A cysteine sits in the middle of this site on a metallopeptidase family protein from Clostridia. It lies on a strand of mostly hydrophobic residues, with a leucine-bearing loop and an acidic helix nearby. The binder is an antibody Fv. Every structure and outcome described here is a prediction, and nothing comes from a binding measurement.

Target sequence: MSVISIERFGDILDELAQELPGEFYDELNLGVCLEPSPKLHPQARGNDLYILGEYSCSSMGRGVVIYYGSFERLFGDLSEDGLKDEIRKTLRHEFRHHMEGRAGERGLEIEDENNLKGYLNS

Starting antibody: VH: EVQLQESGAELVRPGTSVKMSCKAAGYTFTKYWMGWVKQRPGHGLEWIGDIDPRNGGTNYNEKFKGKATLTADTSSSTAYMQLSSLTSEDSALYYCARSKSRFIRIFAYWGQGTLVTVSA VL: DIVMTQSPASLSASVGETVTITCRASENIYQNLTWYQQKQGKSPQLLVYNRDDLAEGVPSRFSGSGSGTQFSLKINSLQPEDFGSYYCQHMYFLLYTFGTGTKLEIK

Numbering runs sequentially along each chain, not by an antibody scheme. At the start, heavy-chain Arg105 and light-chain Met91 rest against that target cysteine, Cys33. Heavy-chain Trp33 and Asn59 and light-chain Leu94 gather around target Leu30, while heavy-chain Phe103 touches both helix and strand.

The first step changes light-chain glutamine 31 to leucine, and predicted affinity falls. The glutamine only grazes the target, whereas the leucine's backbone hydrogen-bonds to target Ser37. Other hydrogen bonds appear too, but heavy-chain Trp33 and Asn59 lose their packing against target Leu30, which may outweigh the gains.

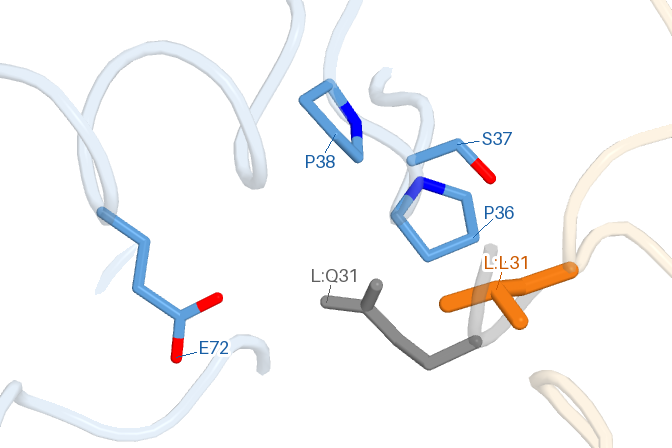
Light-chain glutamine 31 (gray) to leucine (orange), with target Pro36, Ser37, Pro38 and Glu72 in blue. Only one of the repeated predictions is pictured each time, with dashes for its possible hydrogen bonds; the text goes by what most predictions agree on, which may be fewer bonds.

Back on the starting design, changing heavy-chain arginine 102 to serine is predicted to diminish binding greatly. The arginine, in CDR-H3, forms a salt bridge with Asp14 on the target helix. Short, neutral serine hardly reaches it, so the missing charge pair is the likely cost.

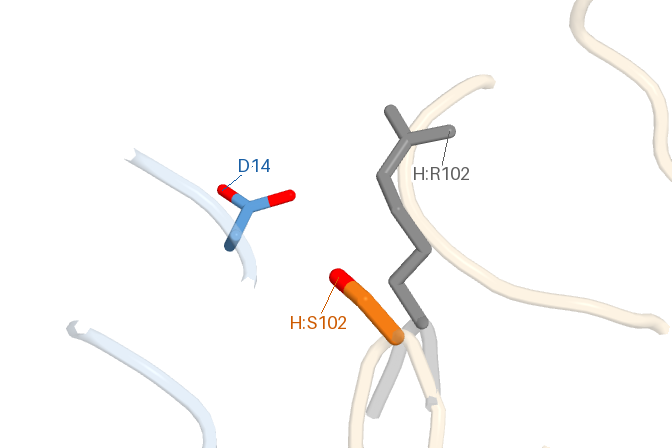
Heavy-chain arginine 102 to serine, beside target Asp14.

Next comes light-chain leucine 94 to phenylalanine, and predicted affinity rises sharply. From CDR-L3, the leucine packs against target Leu30 alone. The ring keeps that contact and extends to target Cys33, Gly63, Val64 and Val65, apparently covering a hydrophobic patch too broad for leucine. This becomes the best design so far.

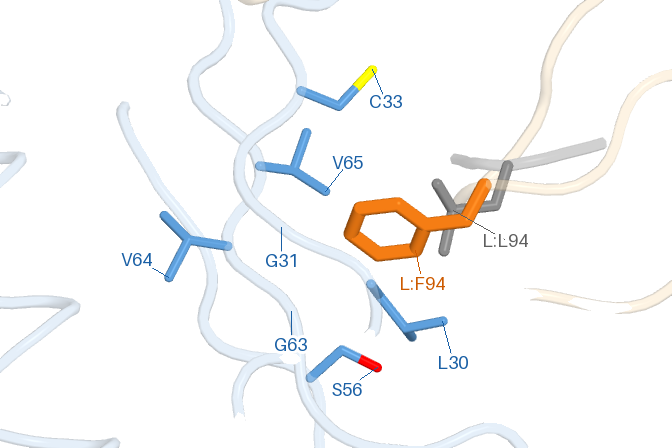
Light-chain leucine 94 to phenylalanine, among target Leu30, Cys33, Gly63, Val64 and Val65.

Changing heavy-chain phenylalanine 103 to tyrosine, heavy-chain arginine 105 to lysine and light-chain glutamine 31 to leucine together is expected to hurt badly. Beforehand, the phenylalanine nestles among target Leu13, Asp14, Ala17 and Val32, and the arginine hydrogen-bonds to the backbone of target Leu30. The mutant cannot be placed reliably on the target, so its contacts offer no explanation.

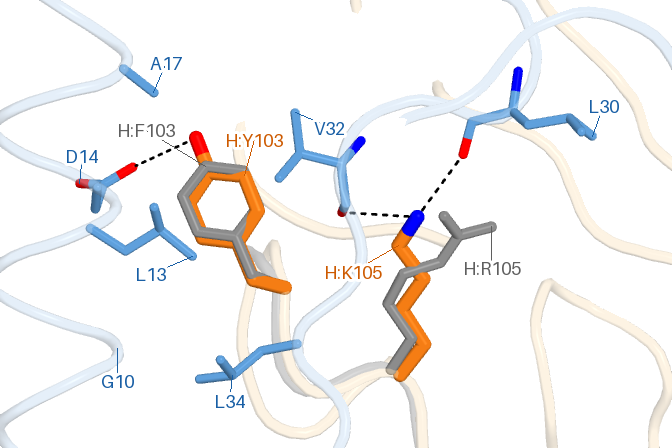
Heavy-chain phenylalanine 103 to tyrosine and arginine 105 to lysine, with target Leu13, Asp14, Leu30 and Val32.

Light-chain glutamine 31 to leucine, now made alone on the best design so far, decreases predicted affinity. In this setting the glutamine hydrogen-bonds to the backbone of target Pro36. A leucine side chain cannot do that and merely brushes target Ser37, which plausibly accounts for the drop.

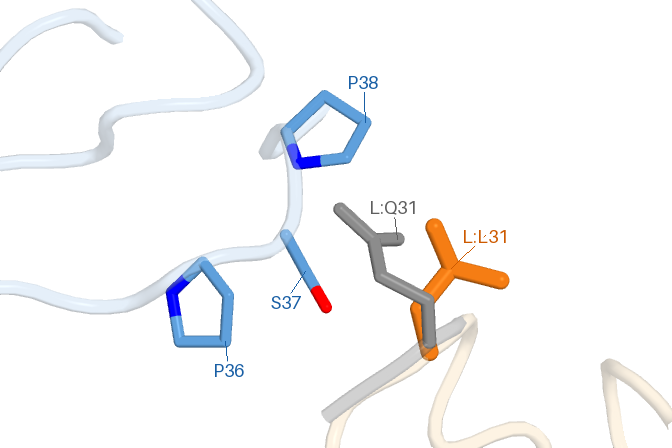
Light-chain glutamine 31 to leucine, near target Pro36, Ser37 and Pro38.

The next step combines heavy-chain isoleucine 104 to tyrosine, heavy-chain arginine 105 to leucine and light-chain tyrosine 30 to threonine; the result is predicted to bind far worse. The new tyrosine retains contact with target Ile6 and adds Pro36. However, leucine gives up the arginine's hydrogen bond to target Leu30, and threonine only skims target Ser37 and Pro38, where a ring used to lie. Any of the three could be responsible.

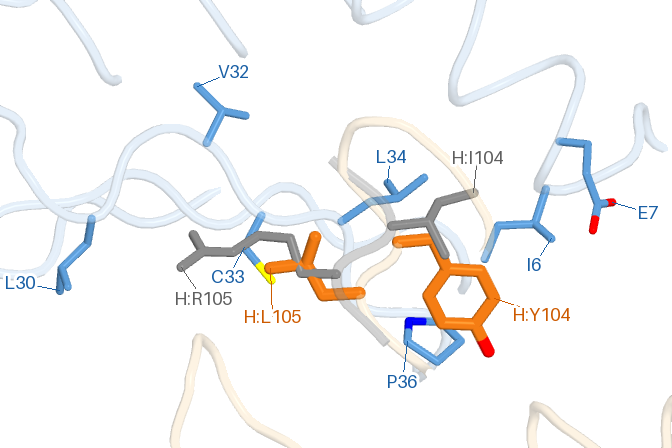
Heavy-chain isoleucine 104 to tyrosine and arginine 105 to leucine, with target Ile6, Leu30, Cys33 and Pro36.

With heavy-chain asparagine 59 to methionine, heavy-chain phenylalanine 103 to lysine and light-chain glutamine 31 to phenylalanine, predicted affinity falls steeply. No trustworthy model of the complex emerges. Putting a charged lysine beside hydrophobic target Leu13 and Val32 could be costly, but that remains a guess.

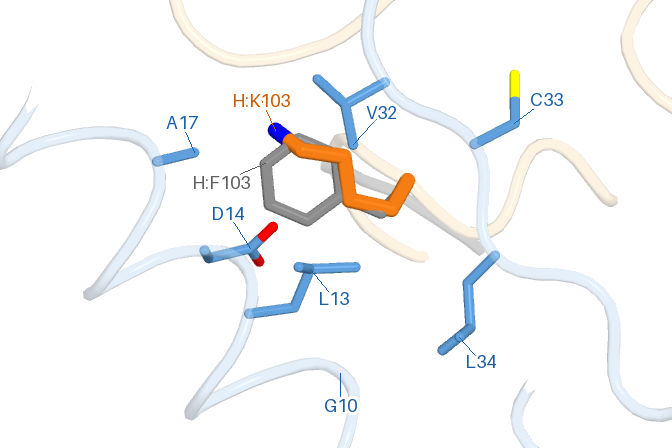
Heavy-chain phenylalanine 103 to lysine, with target Leu13, Asp14, Ala17 and Val32.

Changing light-chain phenylalanine 94 to tyrosine is predicted to diminish binding. The ring still meets target Leu30, Cys33 and Val65, but trades packing on Gly63 and Val64 for a hydrogen bond to the Val64 backbone. Burying a hydroxyl means stripping away its water, and the new bond may not repay that cost.

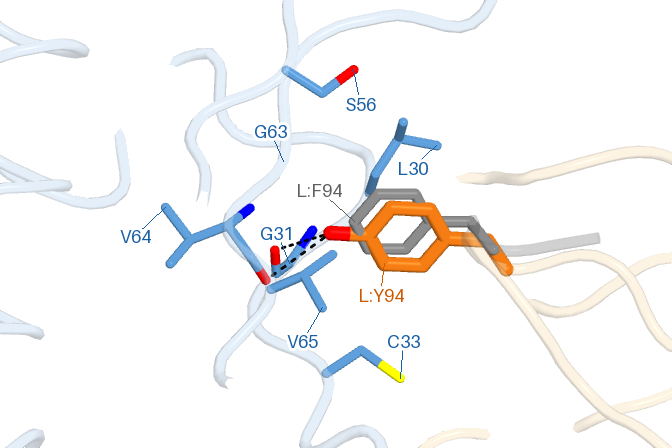
Light-chain phenylalanine 94 to tyrosine, among target Leu30, Cys33, Gly63, Val64 and Val65.

Another step joins heavy-chain glycine 57 to alanine, heavy-chain arginine 102 to serine and light-chain asparagine 32 to methionine, and predicted affinity decreases. Alanine gains packing on target Asn29, but the arginine's salt bridge to target Asp14 disappears, and methionine leans on target Glu35 without the asparagine's hydrogen bond. Added packing seems a poor substitute for polar partners to these acids, though the effects cannot be separated.

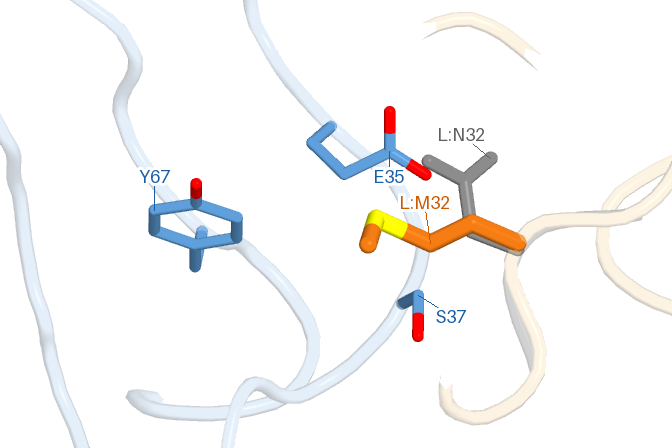
Light-chain asparagine 32 to methionine, with the old binder overlaid on the new pose, near target Glu35, Ser37 and Tyr67.

Together, heavy-chain lysine 31 to arginine, heavy-chain phenylalanine 103 to histidine and light-chain aspartate 53 to asparagine are predicted to boost binding. The new arginine preserves the lysine's salt bridge with target Asp14, although heavy-chain Arg102 loses its own. Histidine keeps most of the ring packing and adds a hydrogen bond to the backbone of target Val32. Asparagine removes a negative charge close to target Glu7, presumably easing repulsion. None can be credited alone, and all three are carried forward in the best design so far.

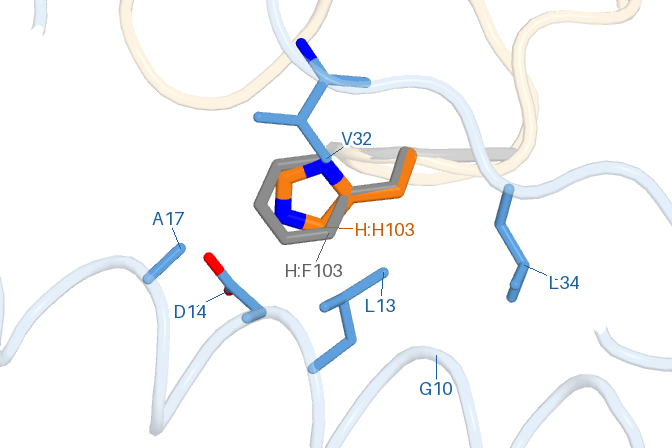
Heavy-chain phenylalanine 103 to histidine, with target Leu13, Asp14, Val32 and Leu34.

The following step changes heavy-chain tryptophan 33 to tyrosine, asparagine 59 to tryptophan and arginine 102 to histidine, and predicted affinity falls a long way. The tryptophan at 59 maintains contact with target Leu30, but tyrosine scarcely meets target Leu30 and Gly31, and histidine slips away from target Asp14. Thinner coverage of loop and helix may be to blame.

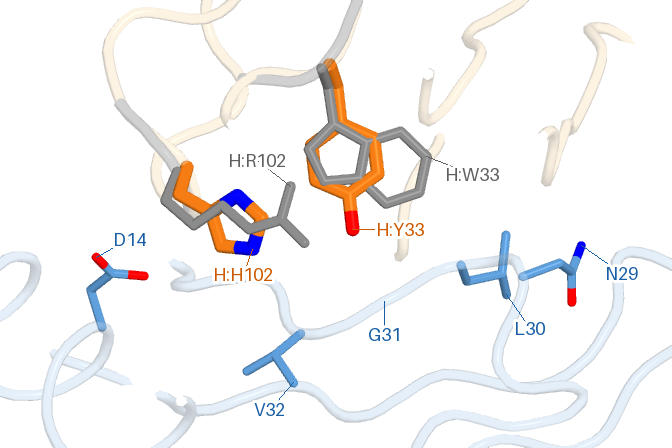
Heavy-chain tryptophan 33 to tyrosine and arginine 102 to histidine, with target Asp14, Leu30, Gly31 and Val32.

A design with heavy-chain tryptophan 33 to phenylalanine, heavy-chain aspartate 52 to asparagine and light-chain phenylalanine 93 to leucine is predicted to bind much worse. The smaller ring at heavy-chain 33 loses target Gly31, while position 52 has no stable target contact either way. Light-chain 93 loses its packing on target Glu54, Ser56 and Val65, along with its backbone hydrogen bond to Glu35. Shrinking the two aromatic residues is the likeliest cause.

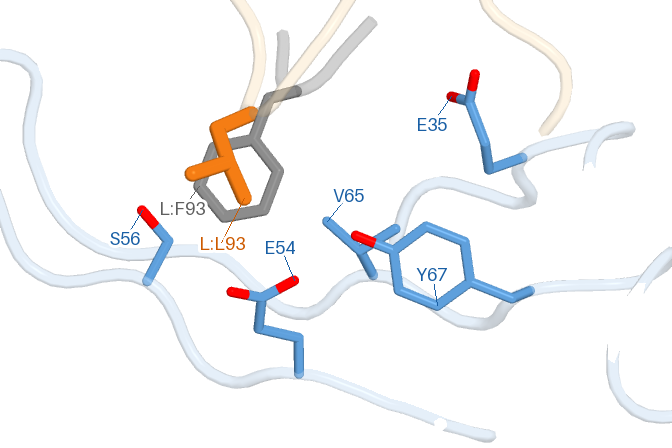
Light-chain phenylalanine 93 to leucine, with target Glu35, Glu54, Ser56, Val65 and Tyr67.

Combining heavy-chain tryptophan 33 to phenylalanine, heavy-chain histidine 103 to phenylalanine and light-chain phenylalanine 93 to leucine is expected to hurt. Here heavy-chain 33 holds on to both target Leu30 and Gly31. Heavy-chain 103 packs more widely but forfeits the hydrogen bond to target Val32, and the leucine again sits loosely by target Glu54 and Val65. Each mutation's share is unclear.

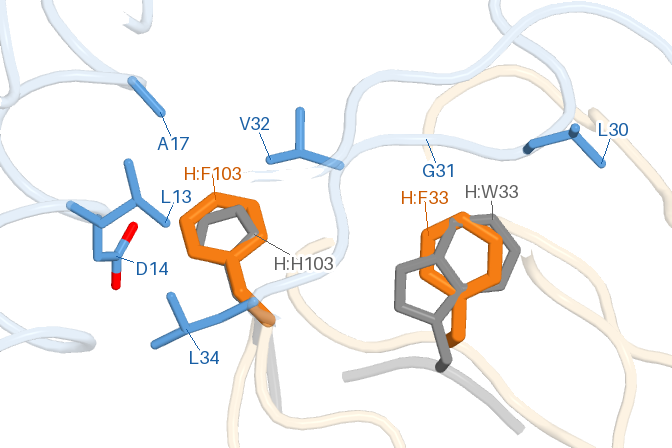
Heavy-chain histidine 103 to phenylalanine and tryptophan 33 to phenylalanine, with target Leu13, Asp14, Leu30, Gly31 and Val32.

When heavy-chain tryptophan 33 to phenylalanine is the only mutation, predicted affinity decreases. Contact with target Leu30 survives, but that with Gly31 does not. Glycine leaves the backbone exposed, and tryptophan's broad double ring probably covers such a surface better.

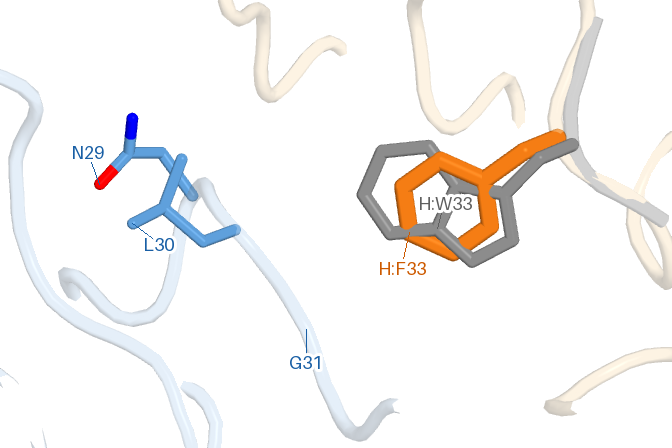
Heavy-chain tryptophan 33 to phenylalanine, beside target Asn29, Leu30 and Gly31.

Changing heavy-chain arginine 102 to proline leaves predicted affinity about the same. By now the arginine simply packs against target Asp14, and proline does likewise. Heavy-chain Arg31 supplies the salt bridge, which may explain why the charge at 102 is dispensable here but not in the starting design. The mutation is not kept.

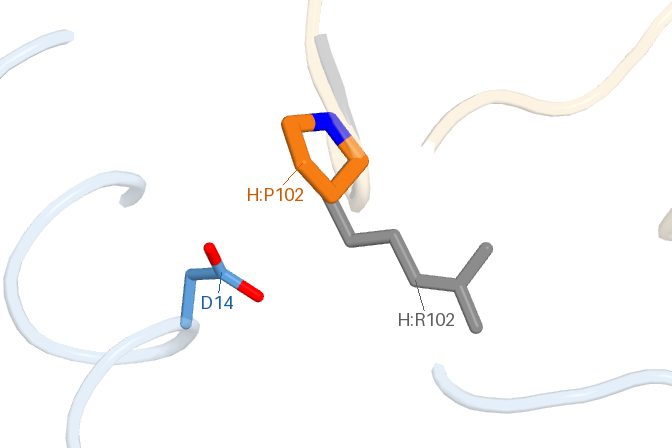
Heavy-chain arginine 102 to proline, beside target Asp14.

The best design overall carries light-chain Phe94 and Asn53 with heavy-chain Arg31 and His103. It is predicted to bind far better than the start, and its interface is modelled with confidence.

Final antibody: VH: EVQLQESGAELVRPGTSVKMSCKAAGYTFTRYWMGWVKQRPGHGLEWIGDIDPRNGGTNYNEKFKGKATLTADTSSSTAYMQLSSLTSEDSALYYCARSKSRHIRIFAYWGQGTLVTVSA VL: DIVMTQSPASLSASVGETVTITCRASENIYQNLTWYQQKQGKSPQLLVYNRDNLAEGVPSRFSGSGSGTQFSLKINSLQPEDFGSYYCQHMYFFLYTFGTGTKLEIK

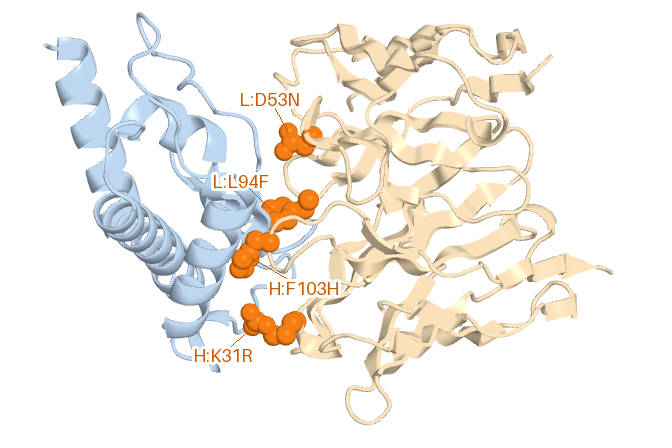
The final complex, with the target pale blue, the binder pale orange and side chains that differ from the start as orange spheres.

The predictions favor aromatic coverage of the surface around target Leu30, Cys33 and Val65. The clearest cases are phenylalanine at light-chain 94, preferred to both leucine and tyrosine, and tryptophan at heavy-chain 33. Combined mutations also point, less firmly, to phenylalanine at light-chain 93 and to histidine or phenylalanine at heavy-chain 103.

Around that core, they favor a positive partner for target Asp14, from heavy-chain 31 or 102, and glutamine over leucine at light-chain 31. More tentatively, they support the hydrogen bonds of heavy-chain Arg105 and light-chain Asn32, and a neutral residue at light-chain 53, near target Glu7. The changes to avoid are shrinking the aromatic side chains on the central patch, adding a hydroxyl at light-chain 94, and replacing hydrogen-bonding side chains with hydrophobic ones.